The target is bacterial peptide methionine sulfoxide reductase MsrA.

Target sequence: MKKILFFFIFIFNTSIFAQDLEKAYFAGGCFWCMEESFEKFDGVIDVTSGYSGGSTANPTYEEVTYSDTGHFETIEVIYDKNLTNYNKLLDHFWKNIDPFDERGQFCDKGYSYRSVAFYKFKQEKKAIDKSIEQLEEKFNKKIVTYVRKFDKFYKAENYHQNYYKEKFLNYLRYKKACGREKVLNNIWKS

Starting nanobody, numbered sequentially along the chain: QGQLVESGGGLVQPGGSLRLSCADAGDTFSLAPAAWYRQAPGKERELVARIARNGYINYADFVKGRFTISRDNAKSTLYLQMNSLKPEDTAMYYCARLDSSLGSEREYFYWGQGTRVTVSA

In silico complex, binder last:
């Protein structure tokens, strides 16, 4: 009788699941507030504060705030497409900004604080355009939020990342003084 | 990239506890967003808990305070403490880490092989 050699091949099955992560970009004024808001949204994996929409490469906070860089305070949102989608993120974006403020957002005034919906894909642009039409009909007012094709995102200084957590008392004083929540409640919960 | 290895699964009675571990030989585990997912037979994979780069934690609604995600940066290890286990928690549990080390514009989850949790009624 031939000896049957059982060859146990230990195949390390690296289970390669389809990766359904995607990035979305929004500017809604103070990126500390926008970071907190999107960090808590179901299906969001990570949020980074930074700058986008302008031409200056590697800008500083001071340049974006006080110089003509064309950049906005922007968040990069990494999300799981199995848990959420761009349309749900976009709805959350609208409910967290004043879409009628052409001077900035809430207590923060200046070009870099203006609201922007960025798009990478045609379907995102279509979603933005449709949502603007619906909102303009609902409020009988013009939406002044910019719609921009996404180009590049520059991460803000480490000091700005996670500000709502790491500088919690300073953030709470700013947030209370700014009145962001009261304005949002008046716009969206009325 | 390192390999993620889950452990700590097993058979447990309802109301019991398990502690899942996920070891990573990668260089930057401590700073990357990480998560636990699960997949029950015949169901889609679902998020259980995630910890963001900044340490912010989310739980799925079905967790209801029964599970705790944590990580030990010195050991490059992610944990899921599971208490008050129910038959509905029976699933394969997967560790995931966001991988951005490739210099790609796309972010990817890097997955482990999973550890089975069985809660017998």
């Amino acid at each position: 009788m031939k000896k049957i050699l059982f060859f146990f091949i230990f195949i390390f099955n690296t289970s390669i699941f389809a990766q359904d992560l995607e990035k979305a970009y929004f500017a809604g004024g103070c990126f500390w507030c926008m970071e907190e808001s999107f960090e808590k949204f179901d299906g969001v994996i990570d949020v980074t504060s930074g700058y986008s929409g302008g031409s200056t490469a590697n800008p500083t906070y001071e340049e974006v705030t006080y110089s003509d860089t064309g950049h906005f305070e922007t968040i990069e949102v990494i999300y799981d497409k199995n848990l959420t989608n761009y349309n749900k993120l976009l709805d959350h974006f609208w409910k967290n900004i004043d879409p009628f403020d052409e001077r900035g957002q809430f207590c923060d005034k200046g070009y870099s604080y203006r609201s922007v919906a960025f798009y990478k894909f045609k379907q995102e642009k279509k979603a933005i355009d449709k949502s603007i039409e619906q909102l303009e009909e609902k409020f009988n007012k013009k939406i002044v939020t910019y719609v921009r094709k996404f180009d590049k995102f520059y991460k803000a200084e480490n000091y700005h990342q996670n500000y709502y957590k790491e500088k919690f008392l300073n953030y709470l004083r700013y947030k209370k003084a700014c009145g962001r929540e009261k304005v949002l409640n008046n716009i969206w919960k009325s | 990239q390192g390999q993620l290895v889950e452990s700590g699964g097993g058979l447990v009675q309802p109301g019991g506890s398990l502690r899942l571990s996920c070891a990573d030989a990668g260089d930057t585990f401590s700073l990357a967003p990480a998560a636990w997912y699960r997949q029950a037979p015949g169901k889609e994979r679902e998020l259980v808990a995630r910890i963001a780069r900044n340490g912010y934690i989310n739980y799925a609604d079905f967790v209801k305070g029964r599970f705790t995600i944590s990580r030990d940066n010195a050991k490059s290890t992610l944990y899921l403490q599971m208490n008050s286990l129910k038959p509905e928690d029976t699933a394969m549990y997967y560790c995931a880490r966001l991988d951005s080390s490739l210099g790609s514009e796309r972010e990817y989850f890097y997955w482990g092989q999973g550890t089975r949790v069985t809660v017998s009624a």

All structures and effects described here are computed predictions, not measurements.

## Mutant 1

Q: What does R50L do in the nanobody's CDR2?

A: Predicted binding is reduced. R50 hydrogen-bonds to the backbone of target E39, V44 and I45, forms a salt bridge with E39 and rests against I45. Leucine cannot supply those polar contacts, which may explain why the mutant has no reliable placement.

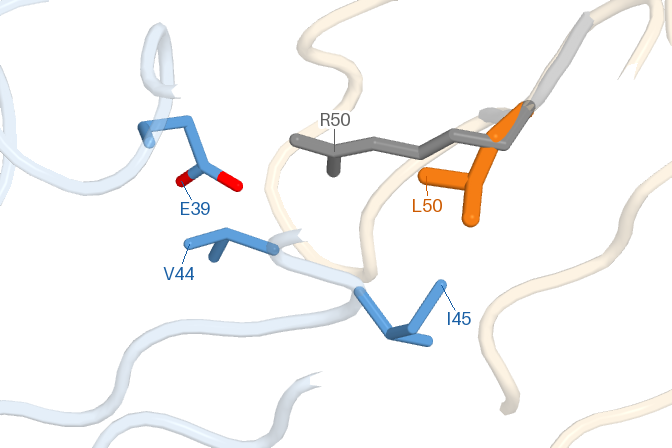
R50L laid onto the reference pose, with the old side chain gray, the new one orange and target E39, V44 and I45 blue. Dashes in these pictures mark polar contacts in a single prediction; some don't hold up in repeat predictions, and the text doesn't count them.

## Mutant 2

Q: How does E105D, in CDR3, compare?

A: Predicted binding is essentially unchanged. E105 hydrogen-bonds through its backbone to target K23, whereas D105 only grazes it, so that bond appears dispensable. The starting design remains the reference.

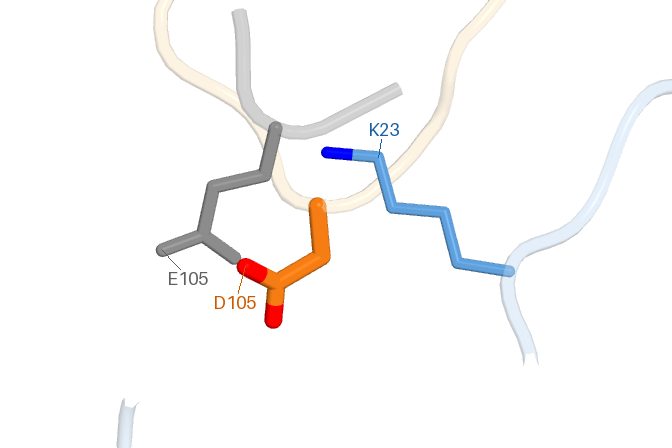
E105D beside target K23.

## Mutant 3

Q: What follows from F109Y in CDR3?

A: It is predicted to destabilize the complex. F109 lies against target L21 and I45, and its backbone hydrogen-bonds to target Q19. An added hydroxyl may suit this nonpolar patch poorly, though the mutant's pose is uncertain.

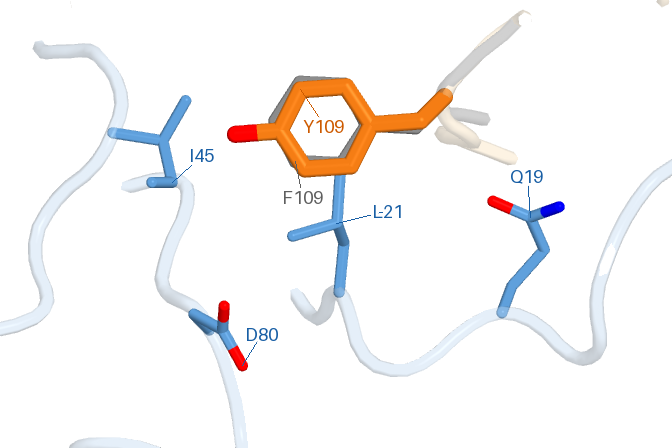
F109Y with target Q19, L21, I45 and D80.

## Mutant 4

Q: What happens when A52G removes a methyl group from CDR2?

A: Predicted binding is reduced. A52 only brushes target E39, I45 and D46, and the mutant cannot be placed reliably, so contacts do not explain the loss. Glycine may loosen the loop.

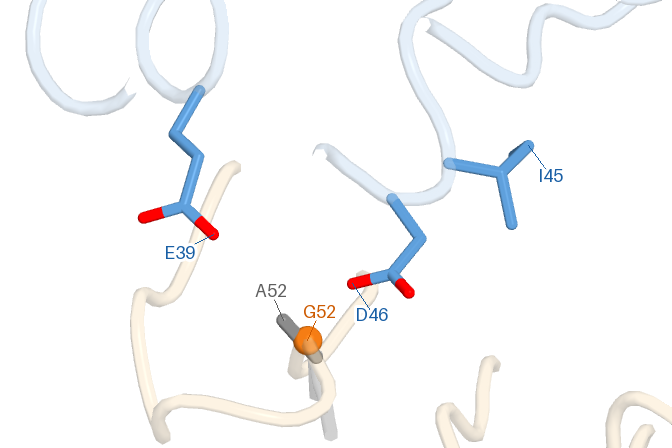
A52G near target E39, I45 and D46.

## Mutant 5

Q: How does N54S fare in CDR2?

A: Predicted binding is improved, making this the new reference. N54 hydrogen-bonds to target E39 and N162 and leans on N162 and K165. Serine keeps the E39 bond and N162 packing. Binder A52 now meets target E39, while binder R50 loses its salt bridge. The smaller side chain may let the loop settle more closely.

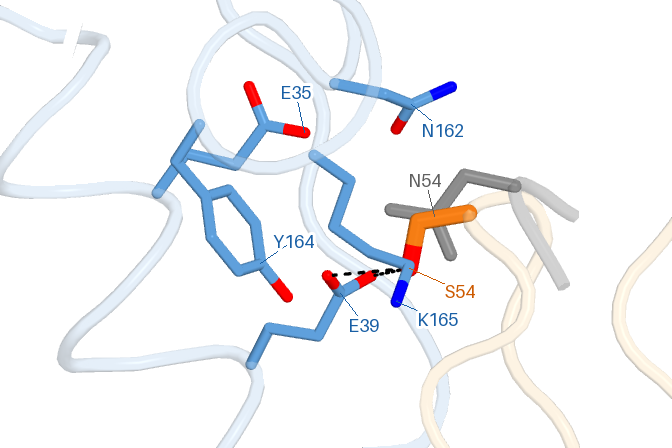
N54S among target E35, E39, N162, Y164 and K165.

## Mutant 6

Q: What is the effect of P33S in CDR1?

A: The substitution is predicted to destabilize the complex. P33 sits against target D46, while the serine mutant has no dependable pose. A polar hydroxyl may be a poor replacement for that nonpolar surface.

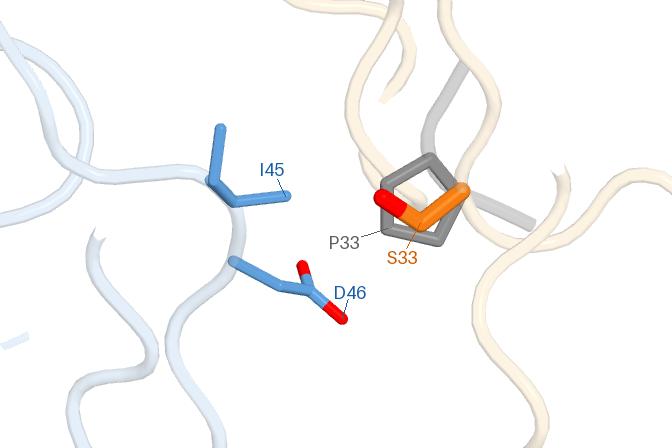
P33S beside target I45 and D46.

## Mutant 7

Q: What comes of Y108S in CDR3?

A: Predicted binding stays about the same, and the reference is kept. Tyrosine contacts target A18, whereas serine just reaches target L21. The ring seems to contribute little.

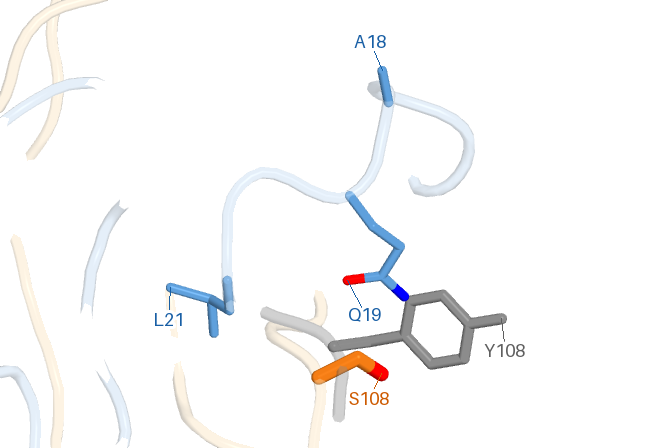
Y108S with target A18, Q19 and L21.

## Mutant 8

Q: How does Y56V/F109L, spanning CDR2 and CDR3, perform?

A: Predicted binding is greatly reduced. In the reference, Y56 covers target E39 and K40, and F109 covers target L21 and I45. Smaller side chains may lose packing at either patch, but the mutant's pose is unresolved and neither substitution can be blamed alone.

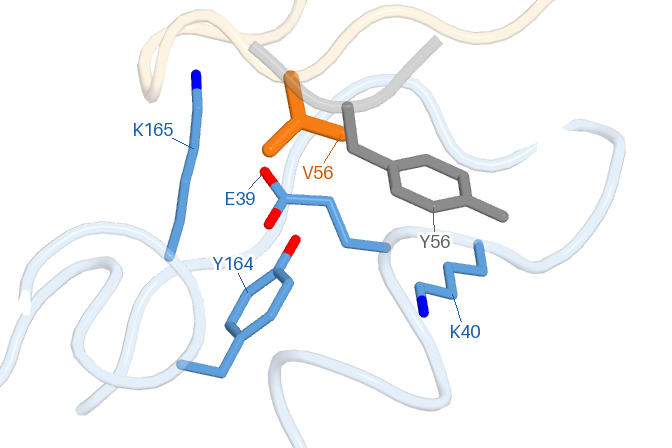
Y56V with target E39, K40, Y164 and K165.

## Mutant 9

Q: What does P33A do in CDR1?

A: It is predicted to stabilize the complex and joins the reference. Like proline, alanine rests on target D46. The only new contact puts binder E107 near the like-charged target E76, which does not explain the gain. Taken with P33S, this suggests a preference for a small nonpolar side chain.

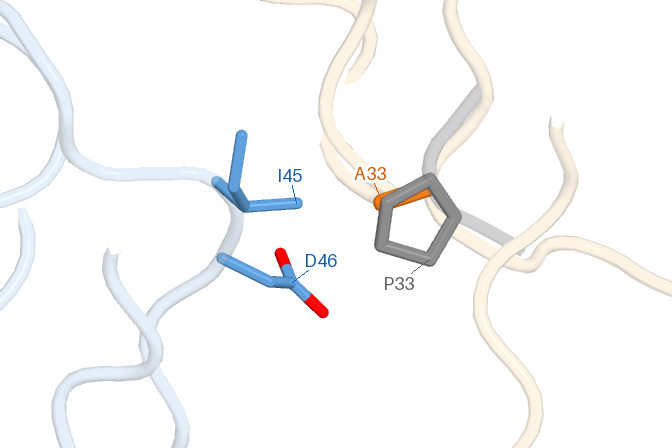
P33A beside target I45 and D46.

## Mutant 10

Q: What happens with R50F in CDR2?

A: Predicted binding is sharply reduced, and no clear pose emerges. Phenylalanine cannot reproduce arginine's hydrogen bonds to the backbone of target E39, V44 and I45. As with leucine, nonpolar bulk appears to be no substitute for them.

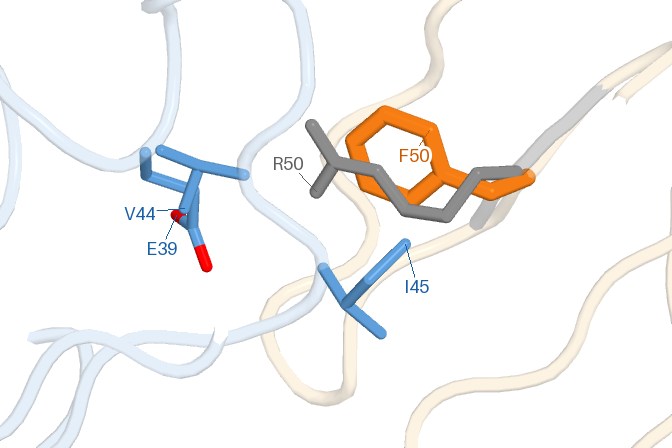
R50F laid onto the reference pose, with target E39, V44 and I45.

## Mutant 11

Q: How does L102P, in CDR3, compare?

A: Predicted binding is greatly improved, and this mutant becomes the reference. Leucine has no consistent target contact, but proline nestles against target T48, F153 and K155. Binder S100 and the S101 backbone gain hydrogen bonds to target K23, and the binder's G103 backbone gains one to target E76.

Binder E107 loses its salt bridge to target K23 and its packing against target I78, but also escapes the like charge of E76. Proline's restricted backbone probably favors a loop shape that fits this surface.

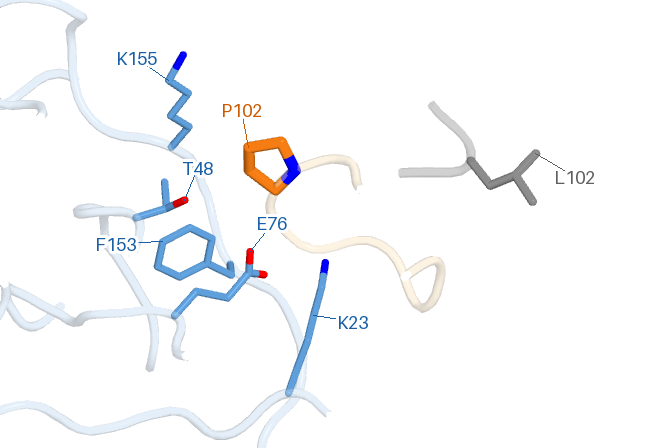
L102P, with the old binder laid onto the new pose, near target K23, T48, E76, F153 and K155.

## Mutant 12

Q: What results from N58K/E107A, in CDR2 and CDR3?

A: The pair is predicted to stabilize the complex, and both enter the reference. N58 skims target E39, K40 and D42, while lysine lies against the oppositely charged D42. E107 contacts target L21, E22 and K23, whereas alanine meets target L21 and I78 and removes the like-charge pairing with E22.

Binder L98 also gains packing with target I45, and binder S104 hydrogen-bonds to target K23, although binder R50 loses its bond to the I45 backbone. Better charge matching is plausible, but either substitution could be responsible.

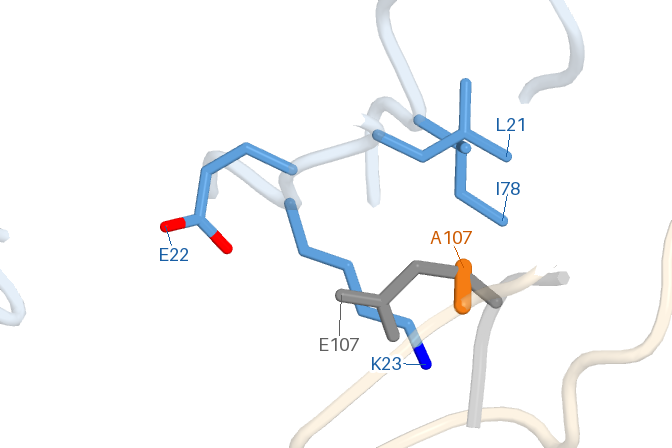
E107A with target L21, E22, K23 and I78.

## Mutant 13

Q: What is the effect of F109S in CDR3?

A: Predicted binding is reduced. The ring's packing against target L21 and I45 gives way to glancing contact with target F17 and L21, and binder L98 no longer rests on I45. Serine is probably too small and polar for this patch.

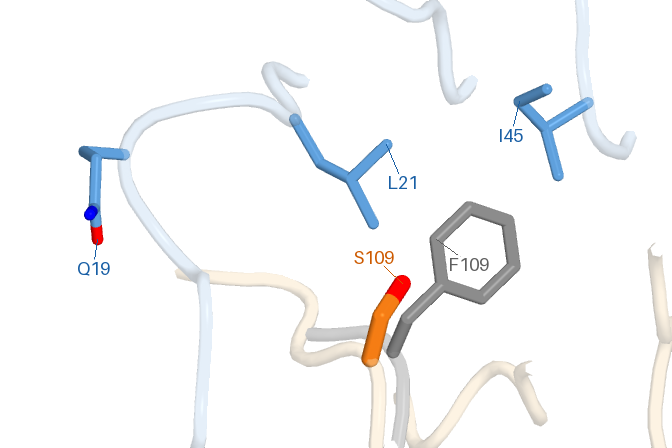
F109S with target Q19, L21 and I45.

## Mutant 14

Q: How does Y56L fare in CDR2?

A: It leaves predicted binding about level, so the reference retains tyrosine. Leucine also lies against target E39 and K40, suggesting that this contact needs neither a ring nor a hydroxyl.

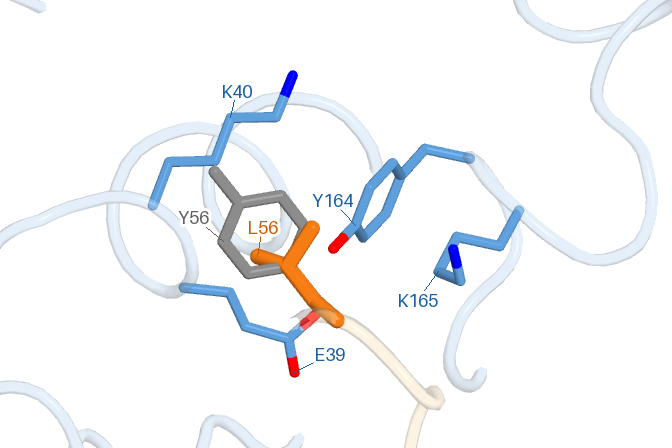
Y56L with target E39, K40, Y164 and K165.

## Mutant 15

Q: What follows from G55Y/A107G, in CDR2 and CDR3?

A: Together they are predicted to destabilize the complex. Binder position 55 only grazes target K165 before and after. G107 trades alanine's packing against target L21 and I78 for a backbone-to-backbone hydrogen bond with L21.

Binder R106 and Y108 now meet target D20, and the binder's E105 backbone bonds to target K120. However, binder R53 loses its backbone bond to target D46, and binder P102 its packing with target T48. These losses may outweigh the gains, though the two substitutions cannot be judged separately.

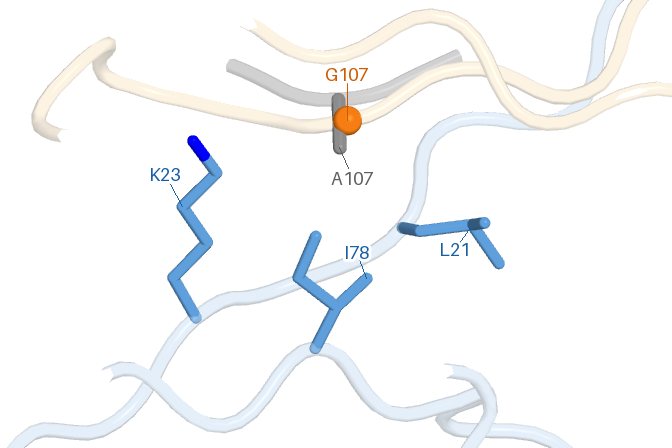
A107G with target L21, K23 and I78.

## The final design

Mutant 12 is the best overall, carrying P33A/N54S/N58K/L102P/E107A. Its interface is modelled with confidence, and predicted binding is greatly improved over the start.

Final sequence: QGQLVESGGGLVQPGGSLRLSCADAGDTFSLAAAAWYRQAPGKERELVARIARSGYIKYADFVKGRFTISRDNAKSTLYLQMNSLKPEDTAMYYCARLDSSPGSERAYFYWGQGTRVTVSA

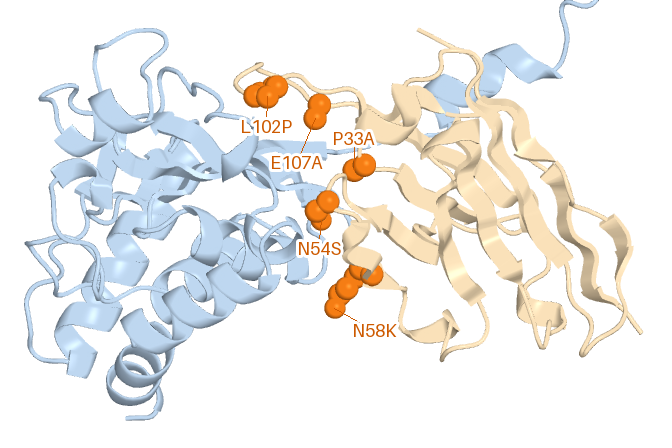
The final complex, with the target pale blue, the binder pale orange and side chains that differ from the start as orange spheres.

The predictions favor an interface built on binder R50, donating hydrogen bonds to the target backbone, and binder F109, covering nonpolar target L21 and I45. Proline at binder position 102 adds packing and accompanies CDR3 hydrogen bonds to target K23 and E76.

Elsewhere on the binder, they favor alanine at 33 and 52, serine at 54, tyrosine or leucine at 56, and K58 together with A107. Positions 105 and 108 tolerate the substitutions tested. They argue against nonpolar replacements at 50, hydroxyl-bearing side chains at 33 or 109, glycine at 52, and the pairs Y56V/F109L and G55Y/A107G.